Engineer: A phenylalanine on a target helix faces the binder's sheet, with an aspartate next door. The target is the catalytic subunit of a bacterial dihydroorotate dehydrogenase: MKLPPYFDLTQFDQMAEIINRYPVAYVNSINSIGNGLVIDPMTETAVIKPKGGFGGIGGDYAKPTALANVRGFRQRLNPEIQLIGTGGIKSGMDVFEHVLCGADLVQIGTAFGAEGTPIFDRIAQELADIMHEKGYNELTDFRGKLKTL

The starting minibinder is: SFSRIFFNVDGKSVLLVVRLVKNKDGKIVFLAAYFIFESDDGFFYTALFLFDAKSNSKSSLNIDSDSESDPAVRKVKRKARKLVKEAKKEAKQ

Co-folded model of the target and the binder:
Amino acid sequence: MKLPPYFDLTQFDQMAEIINRYPVAYVNSINSIGNGLVIDPMTETAVIKPKGGFGGIGGDYAKPTALANVRGFRQRLNPEIQLIGTGGIKSGMDVFEHVLCGADLVQIGTAFGAEGTPIFDRIAQELADIMHEKGYNELTDFRGKLKTL
Amino acid sequence: SFSRIFFNVDGKSVLLVVRLVKNKDGKIVFLAAYFIFESDDGFFYTALFLFDAKSNSKSSLNIDSDSESDPAVRKVKRKARKLVKEAKKEAKQ
């Protein structure tokens, strides 16, 4: 089940309540941010090609929204429902952030298109290096444990 | 160590990899599993699965696909589960 981005806490509540009623095995959060417009100011053109430049936004632009949706749904979904974090993943640190928000696994889109298959081994090692620096030996040492002030 | 399988399903290429990930001290800290499913439409389905190497909690493999009944997707899931099970055995020694 792949979800669009939601932008307020009431939408997280309403959608999670619906999802929790059904035998859903996993939720993928998020798809691209719809109806975005990215402009290259040097060429004065829209970057996203379909629909006169109105289209899905991904990559670096999507990461903060993706993290918020992963966190919002992890806080509300039944714990047995697996959460796939998608959006803005280019490095092991991006994966670390998604796992902090409660992602059980991640999906890589735009960065895979650019780097290809080497990205997976690179990101896995980067995450292991981050875990080592922070003294984490298992994913459960930090999964879902994002600190809030 | 890792396991890698290349195979074709309905003329589409699939790469499936399962890897035990070690830190600088040689300790296995997680298991990474990933697959790349190339479609004729130019879409690539990819996921990076992260498992605790010594725990079964939240370790089910779910492939993000609208075609859960698709025989190709089921074949990929079956092969992935086998490799993950083998890697978890290796991690536990």
């Amino acid at each position: 089940m792949k979800l669009p981005p939601y932008f307020d806490l009431t939408q997280f509540d309403q959608m999670a309540e619906i999802i929790n009623r059904y035998p859903v095995a996993y939720v993928n959060s998020i798809n691209s941010i719809g109806n975005g417009l990215v402009i290259d100011p040097m060429t004065e053109t829209a970057v996203i090609k379909p629909k006169g430049g109105f289209g899905g936004i991904g990559g670096d632009y999507a990461k903060p929204t993706a993290l918020a949706n992963v966190r919002g749904f992890r806080q509300r979904l039944n714990p047995e429902i697996q959460l796939i974090g998608t959006g803005g993943i280019k490095s092991g640190m991006d994966v670390f952030e998604h796992v902090l928000c409660g992602a059980d696994l991640v999906q890589i889109g735009t960065a895979f298109g650019a780097e290809g298959t080497p990205i997976f081994d690179r990101i896995a090692q980067e995450l292991a290096d981050i875990m080592h620096e922070k003294g984490y030996n298992e994913l459960t040492d930090f999964r879902g444990k994002l600190k809030t002030l | 160590s890792f396991s890698r399988i290349f195979f074709n399903v309905d003329g589409k290429s699939v790469l499936l990899v399962v890897r035990l990930v070690k830190n600088k001290d040689g300790k296995i800290v997680f298991l990474a599993a990933y697959f790349i499913f190339e479609s004729d439409d130019g879409f690539f389905y990819t996921a990076l699965f992260l498992f605790d190497a010594k725990s079964n909690s939240k370790s089910s493999l779910n492939i993000d696909s609208d075609s859960e009944s698709d025989p190709a997707v089921r074949k990929v899931k079956r092969k992935a589960r086998k490799l993950v099970k083998e890697a978890k055995k290796e991690a536990k020694q």

Analyst: Those are the target's Phe120 and Asp121. Every structure and binding change here is computed by a model, not measured.

Engineer: The first step makes binder edits p.Arg19Gly and p.Lys27Glu. Arg19 salt-bridges target Asp121 and hydrogen-bonds Gln125; Lys27 rests on target Asn137. Is the binder less effective?

Analyst: Yes, less effective in the prediction. Gly19 has no stable contact and Glu27 only grazes Asn137. Losing arginine's bonds may matter, although binder Arg4 takes up a bridge to Asp121.

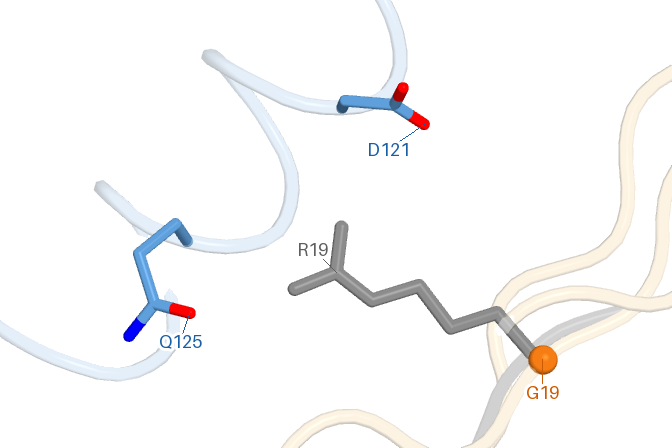
p.Arg19Gly near Asp121 and Gln125, with the old side chain gray, the new orange and target residues blue. Throughout, dashed lines are the polar contacts of just the one model drawn; the text counts only contacts that most of the models share.

Engineer: Next come p.Arg19Asp, p.Asn23Ser, p.Asp25Lys and p.Phe30Leu. Arg19 bridges target Asp121, Asn23 and Asp25 meet His132, and Phe30 covers Ala124, Leu127, Ala128, Met131 and Leu139. True or false: binding weakens.

Analyst: True; predicted binding is far worse, with no reliable placement. Asp19 could repel Asp121, and leucine may underfill that broad hydrophobic patch.

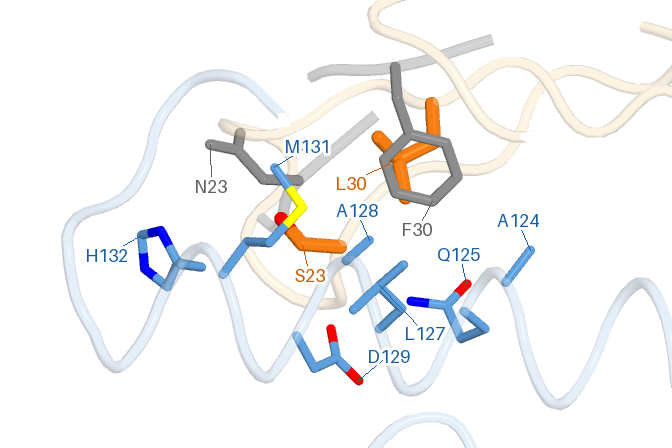
p.Phe30Leu and p.Asn23Ser beside target Ala124, Leu127, Met131 and His132.

Engineer: Evaluate p.Ala32Leu with p.Ala47Gln. Ala32 skims target Ala124, and Ala47 skims Gln107 and Phe120.

Analyst: The pair probably outperforms the start and becomes the best design so far. Gln47 packs against target Gln107, while Leu32 remains peripheral. Glutamine's reach may help, though neither edit appears alone.

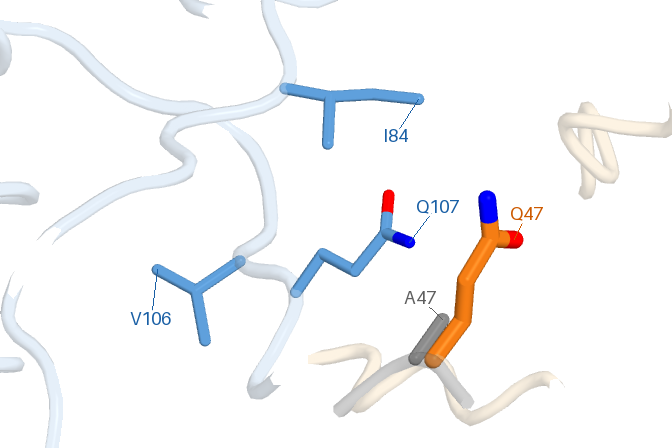
p.Ala47Gln near target Ile84, Val106 and Gln107.

Engineer: Do p.Lys24Ser and p.Asp52Ser weaken that design? Lys24 leans on target His132. Asp52, near Glu138, bridges target Arg143 and hydrogen-bonds Leu139's backbone.

Analyst: Yes, it is predicted to bind less well. Ser24 hydrogen-bonds His132, but Ser52 hardly reaches the target. The lost salt bridge plausibly outweighs any relief from Glu138's like charge.

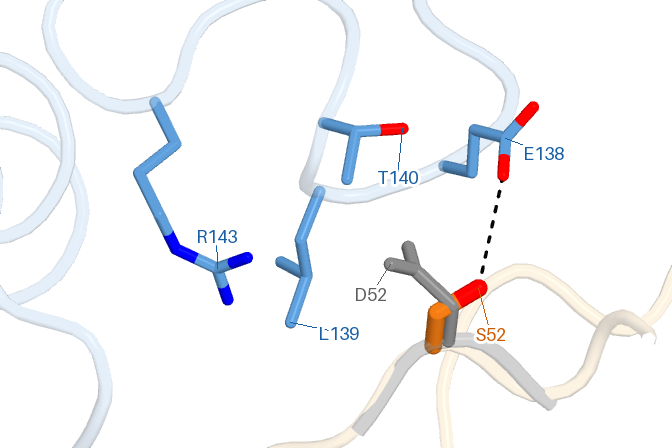
p.Asp52Ser beside target Glu138, Leu139 and Arg143.

Engineer: Take p.Lys24Leu and p.Ile28Asn, where Lys24 contacts target His132 and Ile28 brushes Asn137. True or false: binding falls behind the best design so far.

Analyst: True, according to the model. Both local contacts persist, so they explain little; farther off, binder Asn62 loses target Tyr26 and Gln82.

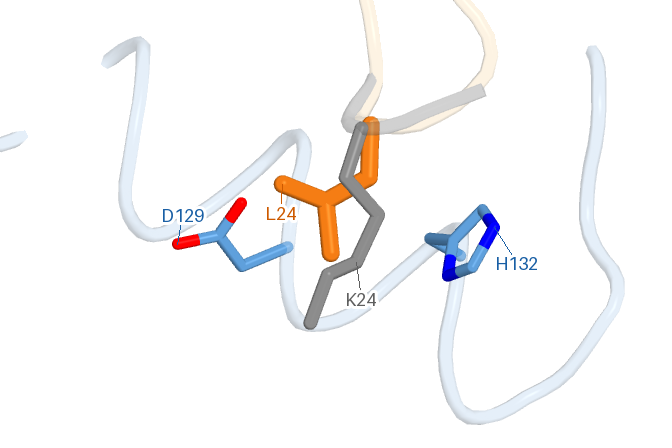
p.Lys24Leu near target Asp129 and His132.

Engineer: How do p.Leu48Gln and p.Leu50Glu compare? These strand leucines lie against target Phe120 and Leu127, respectively.

Analyst: They probably underperform by a wide margin, and the model finds no trustworthy pose. Burying polar groups, especially a charge, against hydrophobic side chains is likely costly.

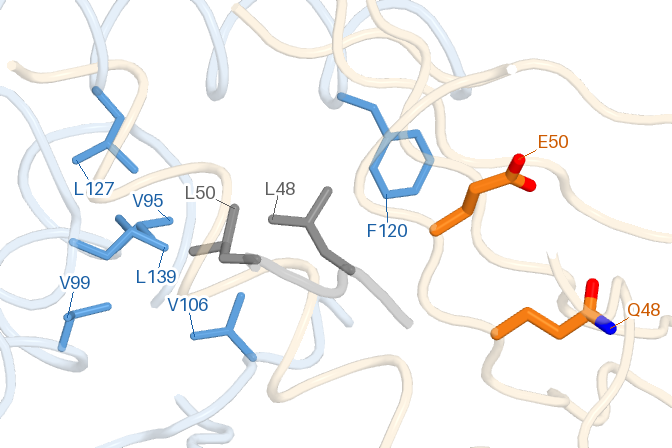
p.Leu50Glu and p.Leu48Gln, overlaid on the earlier pose, near target Val95, Phe120 and Leu127.

Engineer: Now p.Leu32Glu, p.Tyr34Ile, p.Asn62Leu and p.Asp64Tyr. Leu32 grazes target Phe120 and Ala124, and Tyr34 packs against Phe120. Asn62 meets target Tyr26 and Gln82; Asp64 bonds to Lys2, Tyr26 and Asn28. Is the binder less effective?

Analyst: Yes, as modelled. Glu32 and Ile34 keep similar contacts, but Leu62 retains only Tyr26, and Tyr64 just brushes Lys2. The loop's lost polar bonds may be responsible.

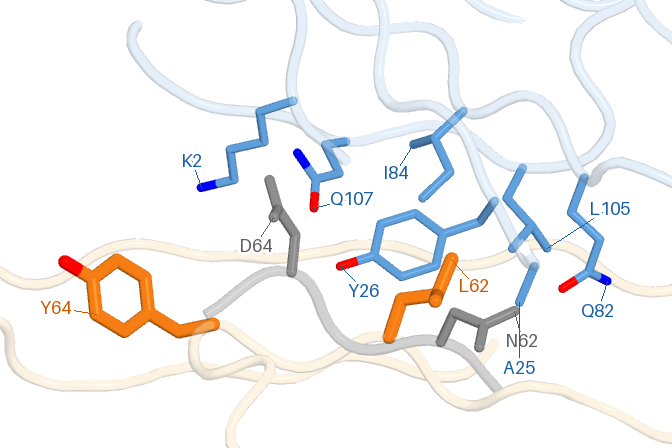
p.Asn62Leu and p.Asp64Tyr near target Lys2, Tyr26 and Gln82.

Engineer: Consider p.Tyr34Asp, p.Thr46Val, p.Asp52Ser and p.Asp64Ser. Tyr34 and Thr46 share target Phe120, Thr46 also touches Phe112, and the aspartates bridge target Arg143 and Lys2. True or false: binding suffers.

Analyst: True; the prediction is much worse, without a dependable pose. Serines cannot form those bridges, and Asp34 would put negative charge near Phe120 and Asp121. Either could contribute.

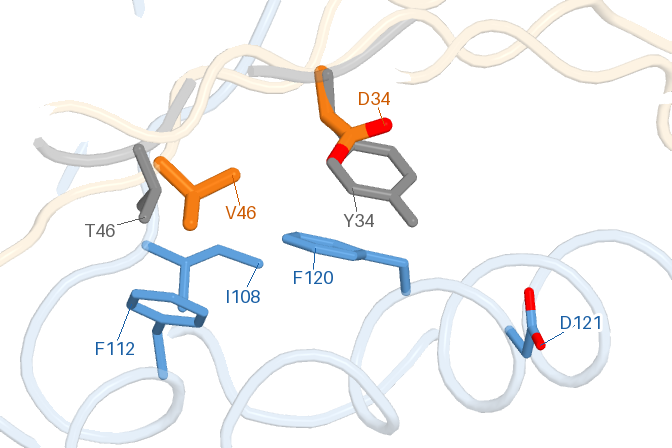
p.Thr46Val and p.Tyr34Asp near target Phe112, Phe120 and Asp121.

Engineer: Evaluate p.Lys27Phe, p.Leu32Phe, p.Leu48Trp and p.Leu50Gln. Lys27 and Leu32 touch the target lightly, while Leu48 and Leu50 sit on its Phe120 and Leu127.

Analyst: This likely falls far below the best design so far, with no convincing arrangement. Tryptophan may crowd Phe120, and glutamine again brings polarity to a hydrophobic spot.

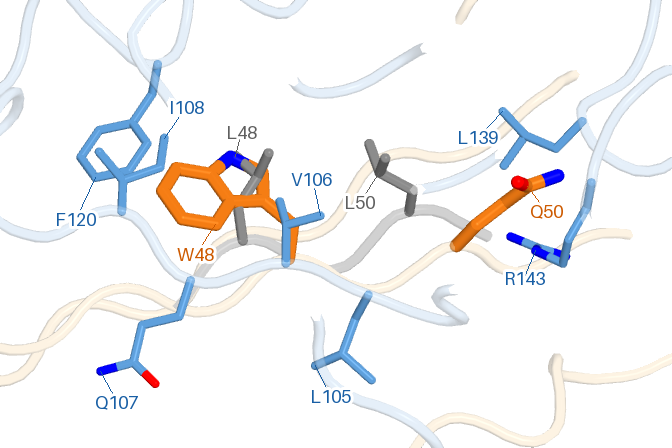
p.Leu48Trp and p.Leu50Gln, overlaid on the earlier pose, near target Val106, Ile108 and Phe120.

Engineer: Do p.Thr46Ala and p.Asn62Gly reduce binding? Thr46 contacts target Phe112 and Phe120; Asn62 lies on target Tyr26 and hydrogen-bonds Gln82.

Analyst: Yes, predicted binding drops sharply. Ala46 keeps both phenylalanines, whereas Gly62 scarcely meets Gln82, and binder Asp52 loses its bridge. Glycine is the likelier culprit, removing a polar anchor and perhaps loosening the loop.

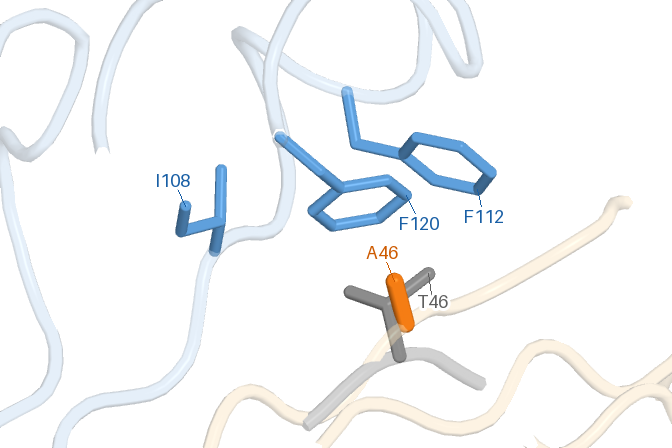
p.Thr46Ala beside target Ile108, Phe112 and Phe120.

Engineer: Next are p.Lys24His, p.Ile28Met, p.Ile36Met and p.Phe51Ile. Lys24 meets target His132, and Ile36 covers Phe112, Thr117 and Phe120. Ile28 and Phe51 skim target Asn137 and Leu139. True or false: the binder loses ground.

Analyst: True, and the computed loss is large. His24 shifts to target Asp129, Met28 disengages, Ile51 stays marginal and Met36 loses Phe120. Thinner packing there may contribute, as may another loss of binder Asp52's bridge.

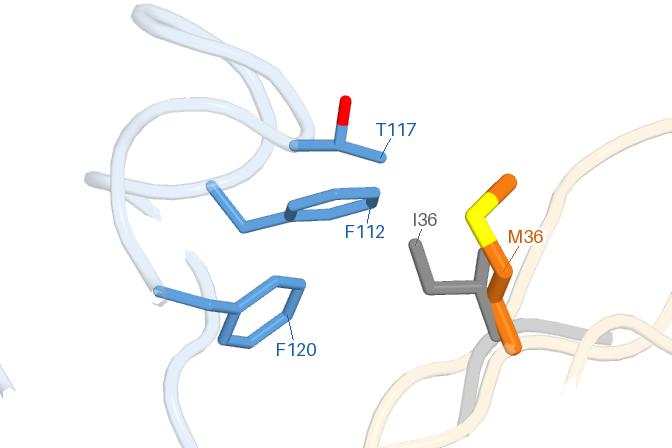
p.Ile36Met near target Phe112, Thr117 and Phe120.

Engineer: How about p.Tyr34Ile with p.Ser60Met? Tyr34 rests against target Phe120, and Ser60 has a backbone hydrogen bond with target Gln82.

Analyst: They probably underperform badly. Ile34 still reaches Phe120, but Met60 loses the bond, and binder Ile36 leaves target Thr117. The loop may need a small residue, or isoleucine may replace the ring poorly.

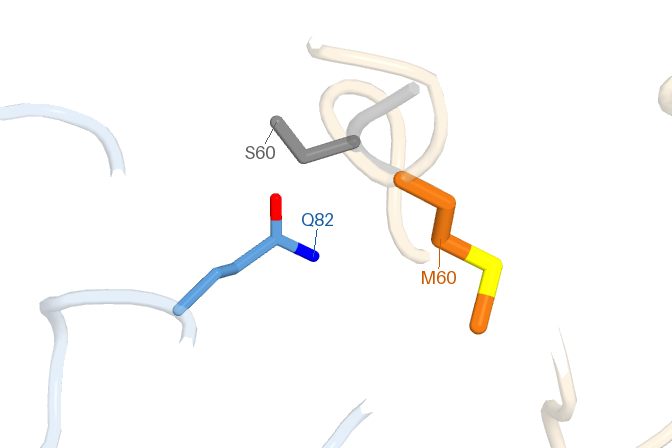
p.Ser60Met beside target Gln82.

Engineer: Do p.Lys22Asp and p.Phe30Ile make it less effective? Lys22 brushes target Gln125 and Ala128, and Phe30 spans the patch from Ala124 to Leu139.

Analyst: Yes, far less effective by prediction. Asp22 stays peripheral, Ile30 loses target Ala124 and Leu139, and the binder's loop lets go of target Gln82. A smaller side chain seems unable to span the patch.

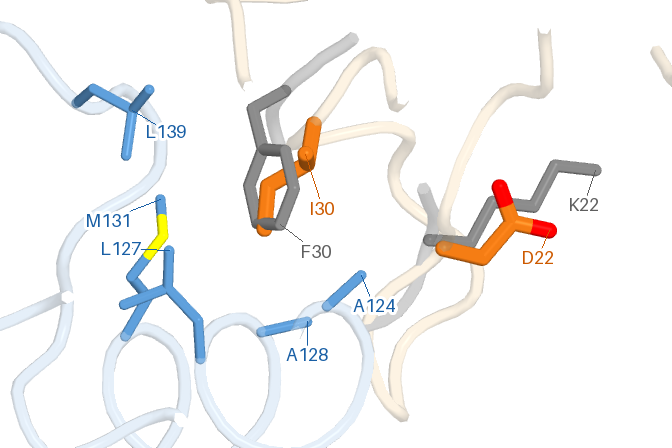
p.Phe30Ile and p.Lys22Asp near target Ala124, Leu127, Met131 and Leu139.

Engineer: Take p.Asp25Gln and p.Val29Ser. Asp25 hydrogen-bonds target His132, while Val29 contacts Ala128, Met131 and Asn137. True or false: binding declines.

Analyst: True, it is expected to bind less well. Gln25 touches His132 without the bond, and Ser29 keeps only Ala128. New hydrogen bonds from binder Lys22 and Lys27 apparently fail to compensate.

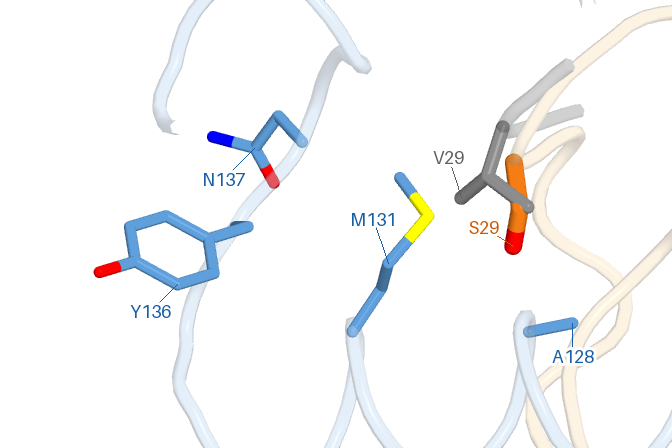
p.Val29Ser near target Ala128, Met131 and Asn137.

Engineer: Evaluate p.Val21Leu and p.Asp52Glu. Val21 sits on target Ala124; Asp52 engages target Arg143 and Leu139's backbone.

Analyst: They probably fall well short. Leu21 keeps Ala124 and Glu52 keeps the bridge, though not the backbone bond. Binder Asn62 and Asp64 lose contacts too, so the longer side chains may shift the whole fit.

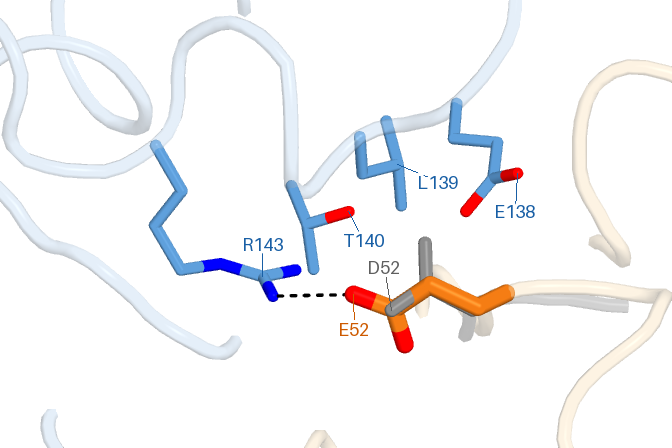
p.Asp52Glu beside target Leu139, Thr140 and Arg143.

Engineer: Now p.Val29Leu, p.Ser39Asp, p.Ser60Leu and p.Ser69Asp. Val29 meets target Ala128, Met131 and Asn137, Ser60 bonds to Gln82, and the other serines have no lasting contact. Is the binder less effective?

Analyst: Yes, in the model. Leu29 keeps its partners, Asp39 stays free and Asp69 grazes target Tyr26. Leu60 trades the bond for target Tyr26, Ile84 and Leu105, while binder Asn23 and Asp25 leave His132. Extra packing seemingly cannot repay these losses.

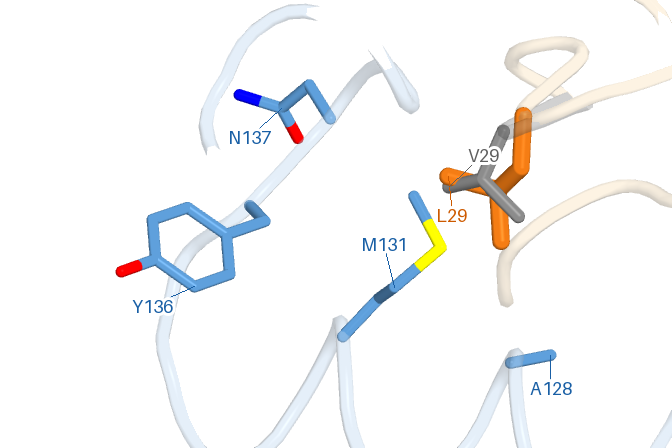
p.Val29Leu near target Ala128, Met131 and Asn137.

Engineer: Consider p.Phe37Val, p.Thr46Ala, p.Leu50Ile and p.Ser59Gly. Thr46 contacts target Phe112 and Phe120, Leu50 contacts Leu127, and the others make no sustained contact. True or false: binding weakens.

Analyst: False; it is predicted to bind better, becoming the best design so far. Val37 stays clear, Gly59 brushes target Gln82, and Ile50 adds target Val95. Binder Ala46, Leu48 and Ile50 form backbone hydrogen bonds with target Thr110, Ile108 and Val106. Strand-favoring isoleucine may help this pairing, though no edit is isolated. Ala46's presence here suggests it was not the main problem alongside p.Asn62Gly.

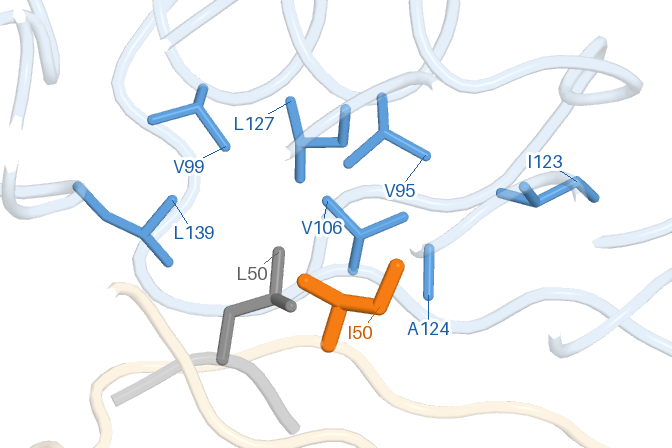
p.Leu50Ile among target Val95, Val106 and Leu127.

Engineer: Against that design, evaluate p.Arg19Lys and p.Leu48Ala. Arg19 bridges target Asp121; Leu48 packs against target Ile108 and Phe120 and pairs with Ile108's backbone.

Analyst: It probably outperforms that design, and both edits are kept. Lys19 and Ala48 preserve those interactions, so contacts don't explain the gain. Alanine might let the strands settle together more easily.

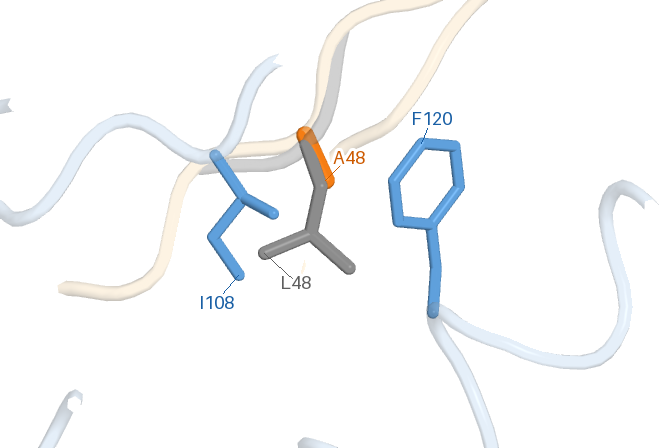
p.Leu48Ala beside target Ile108 and Phe120.

Engineer: Which design is best overall?

Analyst: That one, with a confidently modelled interface and far better predicted binding than the start. It carries p.Arg19Lys, p.Ala32Leu, p.Phe37Val, p.Thr46Ala, p.Ala47Gln, p.Leu48Ala, p.Leu50Ile and p.Ser59Gly: SFSRIFFNVDGKSVLLVVKLVKNKDGKIVFLLAYFIVESDDGFFYAQAFIFDAKSNSKGSLNIDSDSESDPAVRKVKRKARKLVKEAKKEAKQ

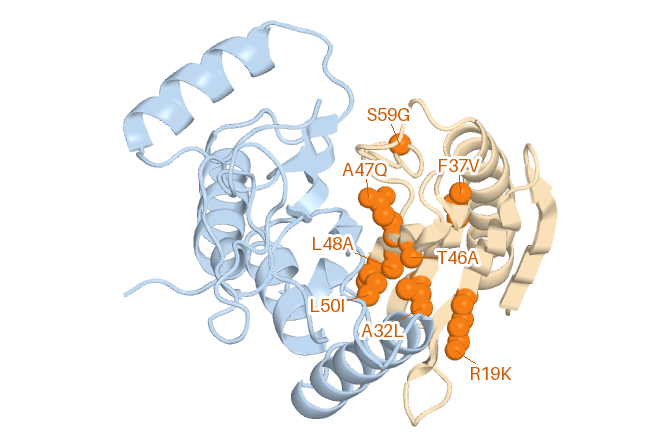
The final complex, with the target pale blue, the binder pale orange and changed side chains as orange spheres.

Engineer: What does this target want from a binder?

Analyst: The predictions favor a strand paired with the target's backbone from Val106 to Thr110, with small side chains at binder positions 46 and 48 and a branched hydrophobic one at 50. Binder Phe30 and Val29 cover the patch around target Met131, and Tyr34 meets target Phe120.

Around that core, they favor a positive charge at binder position 19 for target Asp121, and aspartates at 25 and 52 for target His132 and Arg143. Binder Ser60, Asn62 and Asp64 supply short polar groups near target Gln82, Tyr26 and Asn28.

They disfavor polar residues at binder positions 48 and 50, great bulk at 48, a smaller side chain at 30, and trading the loop's hydrogen bonds for hydrophobic contact. Since the edits come in groups, each single-position preference remains an inference.